# Designing a minibinder for spermidine synthase

The target is bacterial spermidine synthase.

Target sequence: MEAKIYNQRWWLSSCDSESLKRVISADLNRAGFTVLNFVEHYFQPQGYTALWLLAESHAAVHTFPEEGKSYVELSSCAASLLDNFDRYLQGSAAKQQWQVTTS

Starting binder sequence: DEEEERLFRFFERVFGGGGEDYEEQAERMYEIHEDAIDRFLDVVYEKARRAGSERAEEDAEKLERILEAVLERYEQVIERLRSQ

Here is the predicted structure of the unmutated complex.
């Protein structure tokens, strides 16, 4: 039997790197993910990207300031952890007044 | 260094408890992270290509080198686990 990896993606109407980093990190922890590594980089003249390497999964955020939105991606071997993160992110985004689009 | 020791202790705690399964799990985690890094860098390089500037290309290359170093550290930790 092969393990299956589930993926989900979100578009957020924010490019504020500090808020994105804080909210996503908190939601990953609340969902039950363990963060092993975190790498971030700021592009010149603008743009932010970050990668969370998790136990047997990953999350990433990329901002697109020219379009006023950011892309978030999460993989997981456990669908339940991914579902938890989705619920937490929806709630956190609402508190931030961010629009969220899944596809 | 401190990051290597932190990773080693995590691997040891989670995977070091027994048998051939822990080596397979550590290798699987490496493969998952390598794939994740590849997907991440695809987007990073696409951003650099759209910007079309030398500085954006330098940023992408710098980030790639940082992530390659992360994978190299994983390899060192996995090898250390094997030698125990």
């Amino acid at each position: 039997m092969e393990a299956k990896i589930y993926n989900q993606r979100w578009w957020l109407s924010s490019c504020d790197s500090e808020s994105l980093k804080r909210v996503i990190s908190a939601d990953l922890n609340r969902a039950g993910f363990t963060v092993l590594n975190f790498v971030e980089h700021y592009f010149q003249p603008q743009g932010y990207t970050a990668l969370w390497l998790l136990a047997e999964s990953h999350a990433a955020v990329h901002t697109f300031p020219e379009e006023g939105k950011s892309y978030v991606e999460l993989s997981s071997c456990a669908a339940s952890l991914l579902d938890n993160f989705d619920r937490y992110l929806q709630g956190s985004a609402a508190k931030q007044q961010w629009q969220v689009t899944t596809s | 260094d401190e990051e290597e020791e932190r990773l080693f202790r995590f691997f040891e705690r989670v995977f070091g408890g027994g048998g051939e399964d822990y080596e397979e799990q550590a290798e699987r985690m490496y493969e998952i992270h390598e794939d994740a890094i590849d997907r991440f860098l695809d987007v990073v390089y696409e951003k650099a290509r759209r910007a079309g500037s030398e500085r954006a290309e330098e940023d992408a290359e710098k980030l790639e080198r940082i992530l390659e170093a992360v994978l190299e550290r994983y390899e060192q930790v996995i090898e250390r686990l094997r030698s125990q």

All structures and outcomes here are computed predictions, with no binding measurements to back them.

## Helix 2 and the target's loops

What does R28Y/A36L, in binder helix 2, do to the starting design?

Prediction: It is a large predicted loss, and the start remains the baseline. Binder R28 rests against target A3 and forms a salt bridge with target E56, while binder A36 sits against target H58. The mutant cannot be placed reliably on the target, and this pair alone does not show which replacement is responsible.

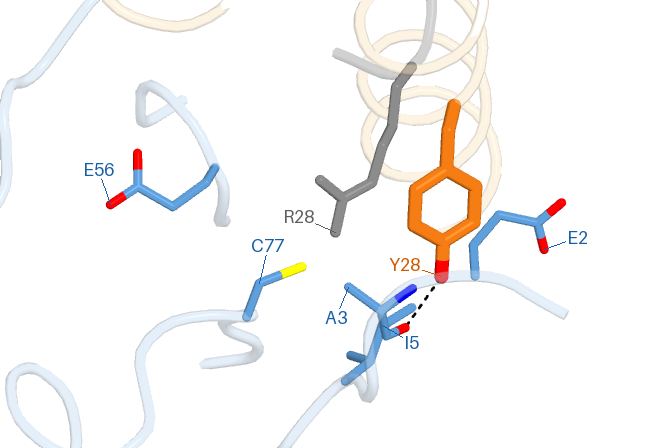
R28Y near target A3, I5 and E56, with the old side chain gray, the new one orange and target residues blue. Dashes in these pictures mark polar contacts in a single prediction; the discussion ignores those that don't recur across predictions.

How does Q25N, also in helix 2, fare?

Prediction: The mutant is far inferior by the score. Binder Q25 has no steady target contact, yet shortening it by one carbon leaves the binding arrangement uncertain. The contacts do not explain this.

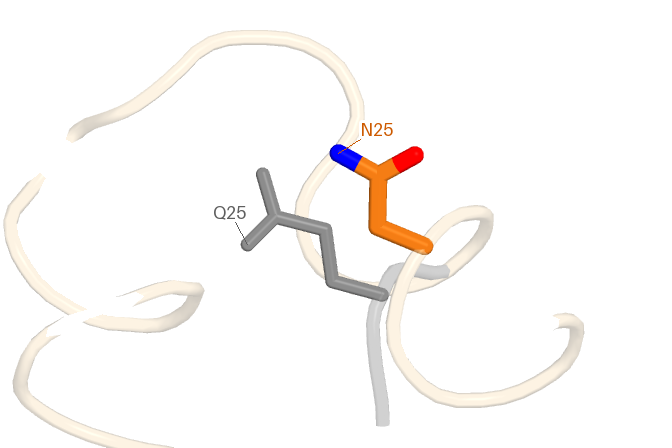
Q25N, with no target residue close enough to draw.

What happens with R28Y alone?

Prediction: It comes out about level, so the baseline stays. Binder Y28 still lies against target A3 but loses the salt bridge to E56, which therefore seems dispensable. The earlier loss probably comes from A36L, alone or in combination, perhaps because leucine crowds target H58.

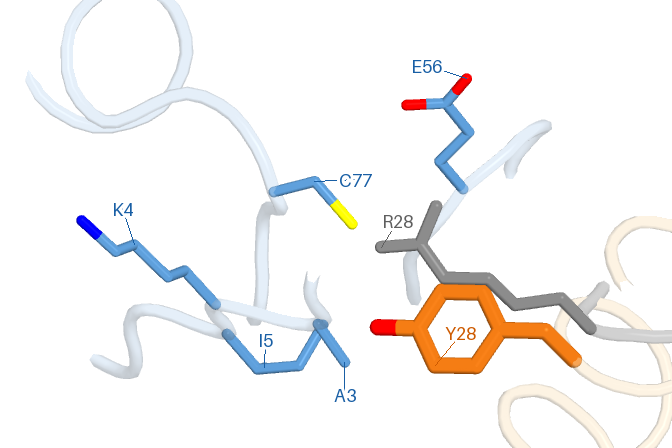
R28Y beside target A3, K4, I5 and E56.

## Around target L36 and N37

What is the effect of L7M in helix 1?

Prediction: It is expected to hurt greatly. Binder L7 grazes target L36, and methionine grazes both L36 and N37. Binder F11, M29 and Y74 even gain contacts, so the interface offers no clear reason for the loss.

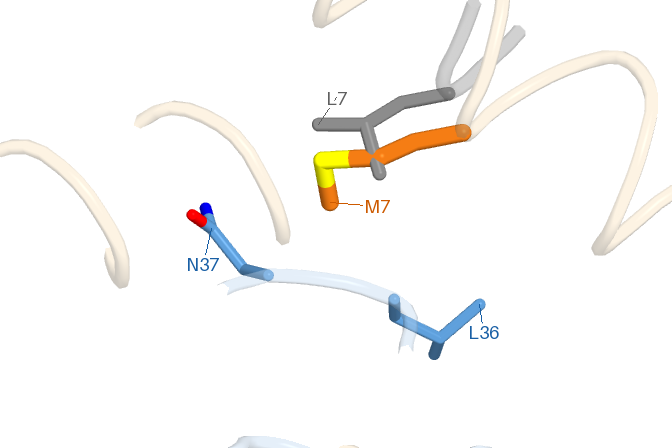
L7M beside target L36 and N37.

How does F10W/Y74W, in helices 1 and 3, compare?

Prediction: This mutant is inferior by the score. Binder W10 meets target L36 as phenylalanine does, but binder W74 gives up tyrosine's hydrogen bond to target N37 and only brushes L36. Binder I32 also loses contact with target I5. The larger rings may fit poorly, though their effects cannot be separated.

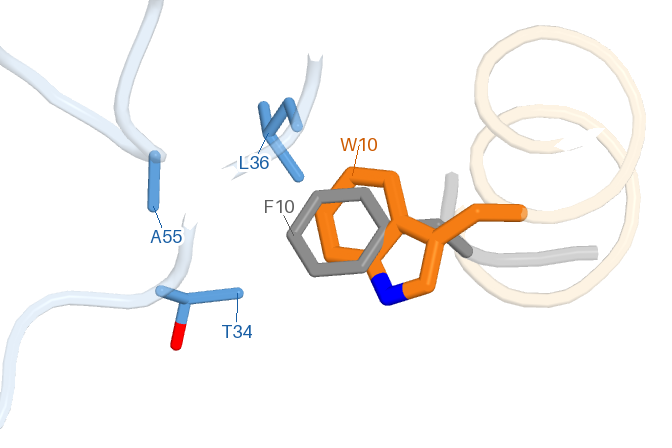
F10W with target T34, L36 and A55.

## The middle of helix 2

What follows from H33V/A36G?

Prediction: A large predicted loss follows. Binder H33 leans on target L53 and hydrogen-bonds to the backbone of L54, a bond that valine's side chain cannot make. Glycine removes the methyl group facing target H58. No dependable complex emerges, and either replacement could contribute.

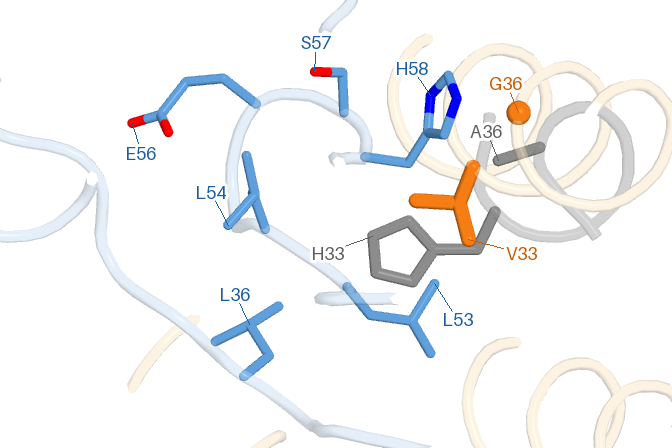
H33V/A36G near target L53, L54 and H58.

Does I32N change the outlook?

Prediction: There is essentially no predicted change, and the baseline stands. Binder I32 nestles against target I5, E56 and S57, whereas asparagine only skims I5, E56 and C77. This partly polar patch apparently does not require a hydrophobic partner.

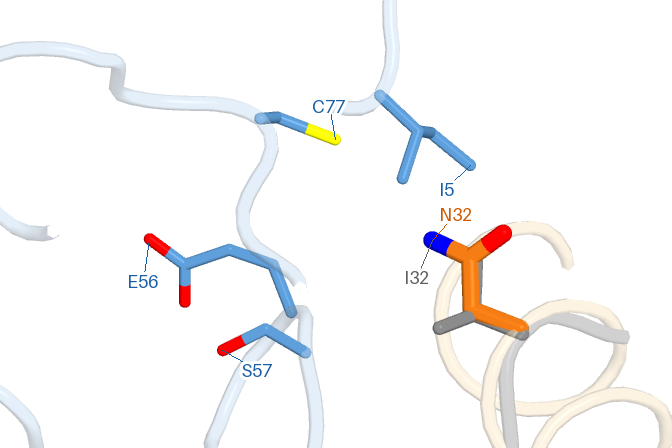
I32N among target I5, E56, S57 and C77.

What about A36D/D59H, which spans helices 2 and 3?

Prediction: The pair is expected to hurt badly. In the baseline, binder A36 contacts target H58, and binder D59 contacts target H41 and F43. The mutant has no convincing position on the target. Burying a charge at binder position 36 could be costly, but D59H may matter too.

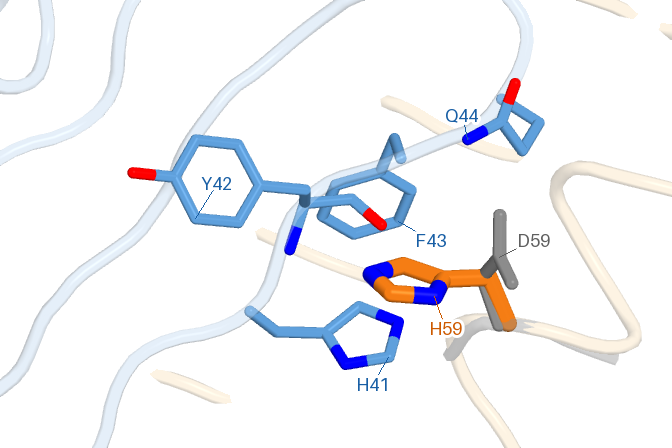
D59H laid onto the earlier design's pose, near target H41, F43 and Q44.

How does the design respond to I37V in helix 2?

Prediction: It becomes far inferior by the score. Binder I37 presses against target L53, while the shorter valine makes only glancing contact with target L51. Isoleucine's extra carbon probably helps fill the space over this hydrophobic strand.

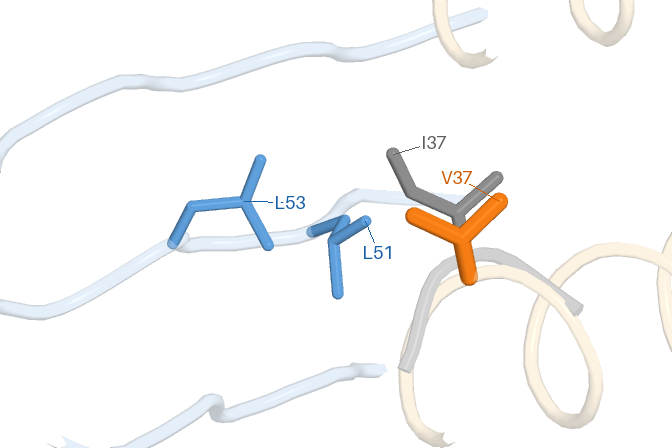
I37V facing target L51 and L53.

## Helices 1 and 3 along target T34 to H41

What does F10L do in helix 1?

Prediction: It is a predicted gain and becomes the new baseline. Binder L10 keeps the contact with target L36. Elsewhere, binder R6 gains a hydrogen bond to target N37, and binder R50 a salt bridge to target E66. That bridge also appears in inferior mutants, so a likelier explanation is that the smaller leucine lets helix 1 settle better.

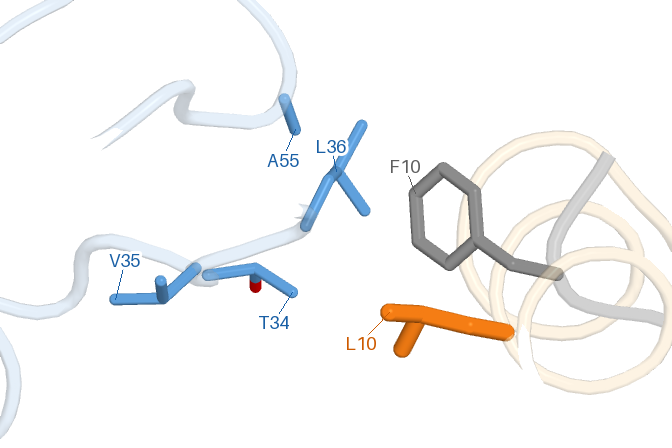
F10L with target T34, V35, L36 and A55.

Where does L10F/L63M, in helices 1 and 3, stand?

Prediction: By the score, it is far inferior to the F10L baseline. The restored binder F10 touches target T34, L36 and A55, but binder R6 loses its bond to target N37. Binder M63 keeps leucine's contact with target H41 and adds V39 and E40. Undoing F10L plausibly explains part of the loss, while methionine's share is unknown.

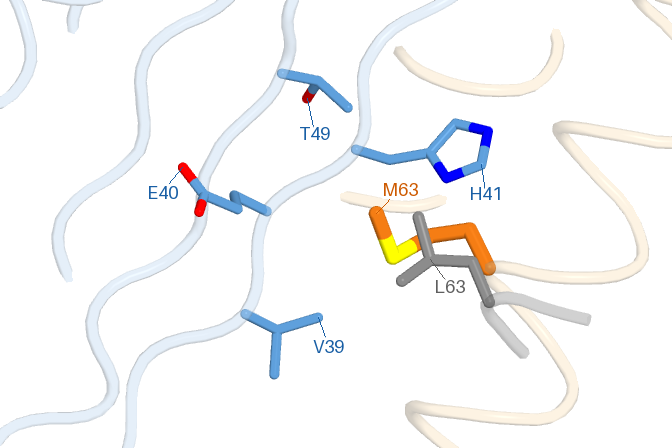
L63M beside target V39, E40, H41 and T49.

What comes of F11M/Y74S, in the same two helices?

Prediction: The mutant is superior by the score, and both replacements join F10L in the baseline. Binder M11 retains phenylalanine's contact with target L36, while binder S74 loses the hydrogen bond to target N37 and scarcely reaches it. Binder L7 and V70 now fit against target L36 and N37, respectively. Removing bulky rings may let these neighbors approach, though neither replacement can be credited alone.

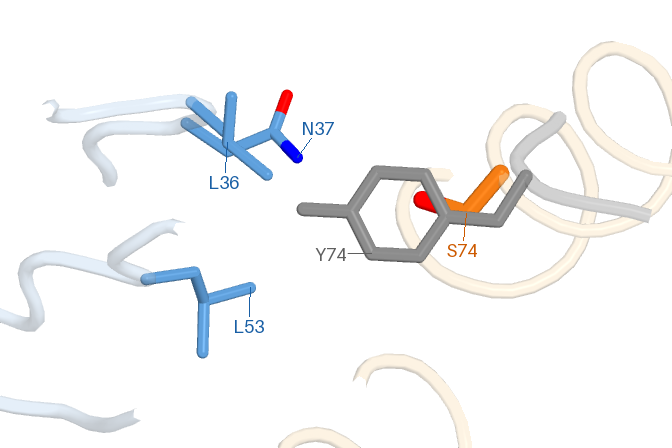
Y74S near target L36, N37 and L53.

## Helix 2 across the target's sheet

How does K47P affect the design?

Prediction: The predicted loss is large. Binder K47 lies along target F43 and F64 and hydrogen-bonds to the backbone of T63. With proline, no reliable bound arrangement is found. Proline lacks lysine's reach and amino group, and it may also distort helix 2.

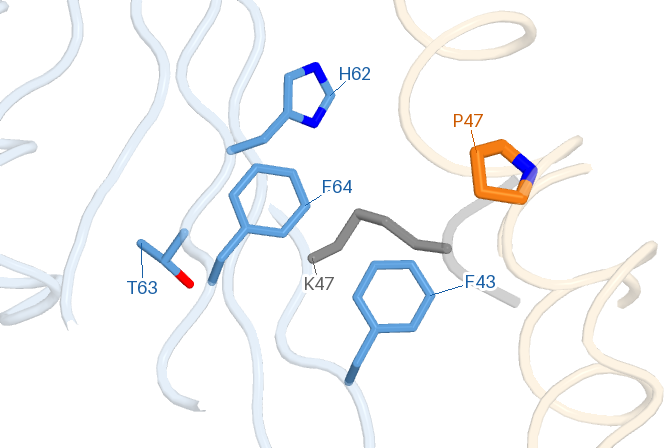
K47P laid onto the earlier design's pose, near target F43, T63 and F64.

What happens with L10W/H33I, in helices 1 and 2?

Prediction: Together they are expected to hurt severely. Binder L10 normally contacts target T34 and L36, and binder H33 engages target L53 and the L54 backbone. The mutant's placement is uncertain. Tryptophan's bulk, the loss of histidine's hydrogen bond, or both could be responsible.

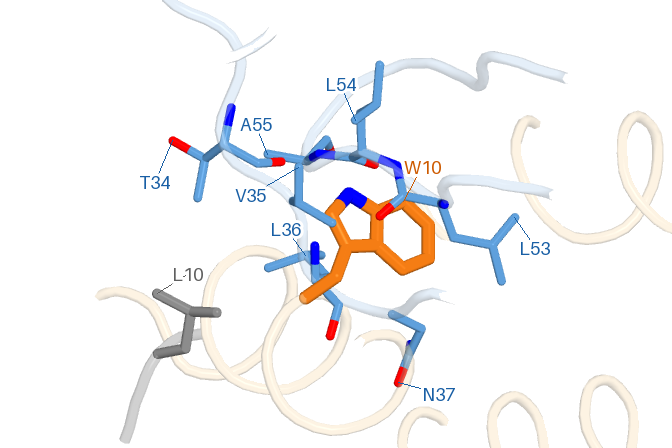
L10W laid onto the earlier design's pose, near target T34, L36 and A55.

How does Q25N fare on the present baseline?

Prediction: It is again a large predicted loss. Where glutamine has no steady partner, binder N25 just reaches target E56, and binder D59 loses a hydrogen bond to target H41. Asparagine favors helices less than glutamine does, so both Q25N results might reflect a less stable helix 2.

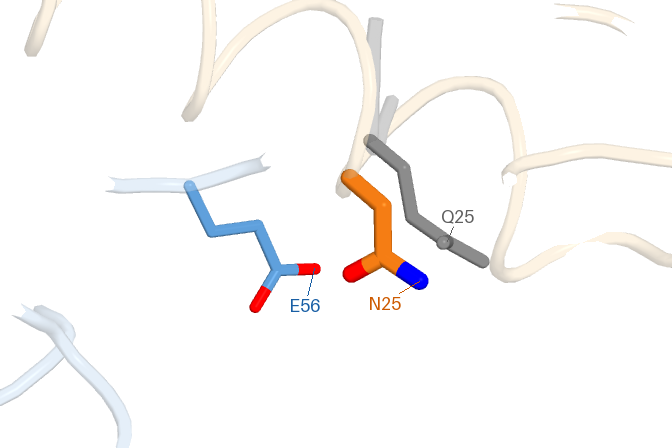
Q25N beside target E56.

What is the result of A36G/V43I?

Prediction: The score is about unchanged, and the pair is not carried forward. Binder G36 only grazes target L51 and H58, loosening alanine's contact with the latter. Binder I43 keeps valine's contact with target H62 and adds Y71. Both replacements may be tolerated, or their effects may cancel.

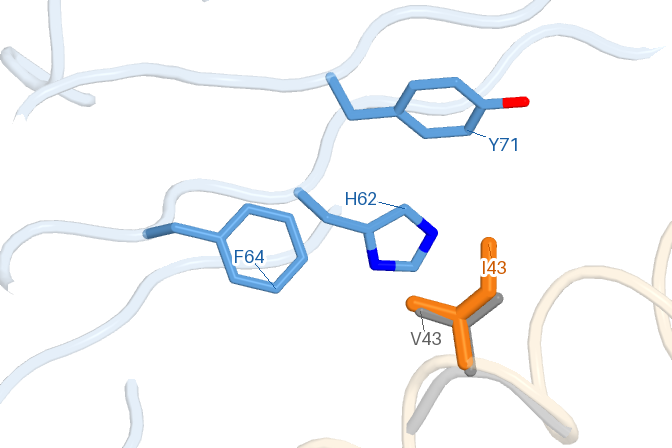
V43I with target H62, F64 and Y71.

Does V44A make a difference?

Prediction: It is expected to hurt. Binder V44 sits against the ring of target F43, which alanine hardly reaches. New hydrogen bonds involving backbone atoms appear elsewhere but apparently do not make up for the lost hydrophobic contact.

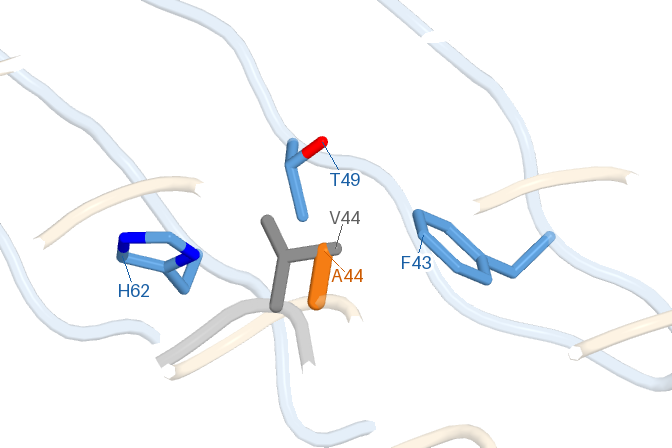
V44A near target F43, T49 and H62.

What does H33I do by itself?

Prediction: This mutant is far inferior by the score. Isoleucine cannot reproduce the hydrogen bond from binder H33 to the target L54 backbone, and its branched shape may suit target L53 less than a flat ring does. No trustworthy complex results, so H33I is damaging even without L10W.

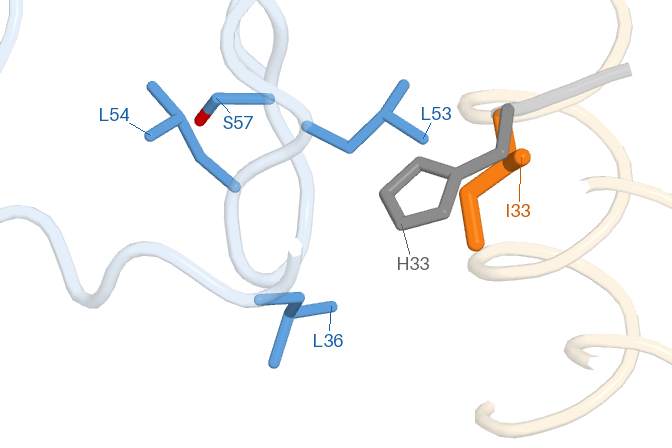
H33I among target L36, L53, L54 and S57.

And how does H33I/V43I compare with the baseline?

Prediction: It is a large predicted loss. Binder H33 and V43 ordinarily meet target L53 and H62, respectively, but the mutant cannot be positioned with confidence. V43I evidently does not compensate for losing the histidine.

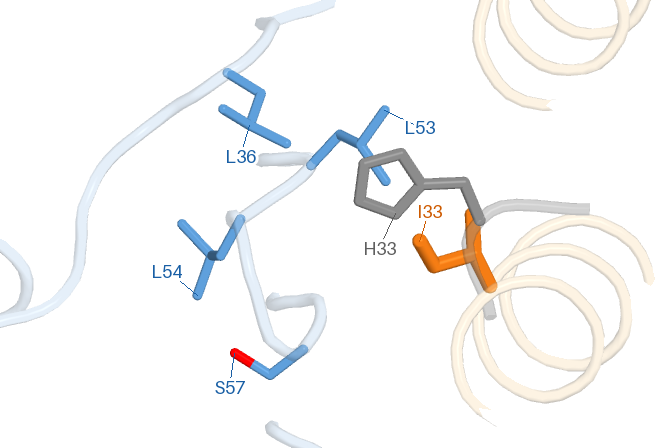
H33I near target L53 and L54, with L36 and S57 also drawn.

## What this target wants from a binder

The best design carries F10L/F11M/Y74S. It is far superior to the start by the score, and its interface is predicted with confidence.

Final binder sequence: DEEEERLFRLMERVFGGGGEDYEEQAERMYEIHEDAIDRFLDVVYEKARRAGSERAEEDAEKLERILEAVLERSEQVIERLRSQ

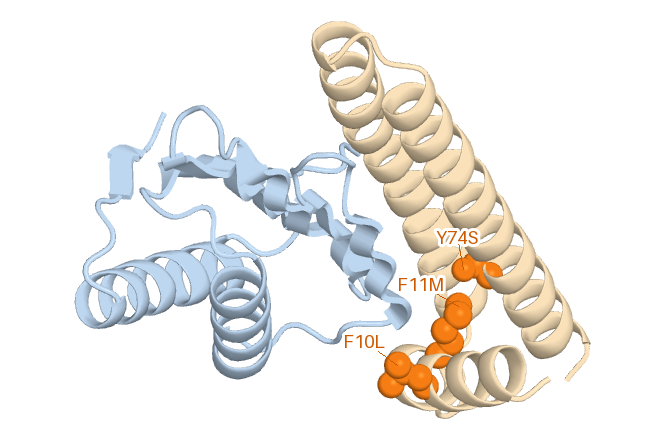
The final complex, with the target pale blue, the binder pale orange and the side chains of F10L/F11M/Y74S as orange spheres.

The predictions favor keeping the core of binder helix 2. Position 33 is best left as histidine, which combines contact with target L53 and a hydrogen bond to the L54 backbone. Binder I37 and V44 appear to need enough hydrophobic bulk to reach target L53 and F43, and binder position 36 seems to suit a small, uncharged residue. Binder K47 offers a long side chain with a polar tip, although it is compared only with proline. Binder F40 spans target T49, A50, L51, A60 and H62 in the model, but its importance is untested.

Around target L36 and N37, the predictions favor less bulky binder side chains: leucine at 10, and methionine at 11 together with serine at 74. Binder positions 28 and 32 show some tolerance.

The predictions argue against replacing binder H33 with a branched hydrophobic residue, shortening I37 or V44, and putting proline at 47. They also disfavor L7M and Q25N, a reminder that residues with little target contact can still matter.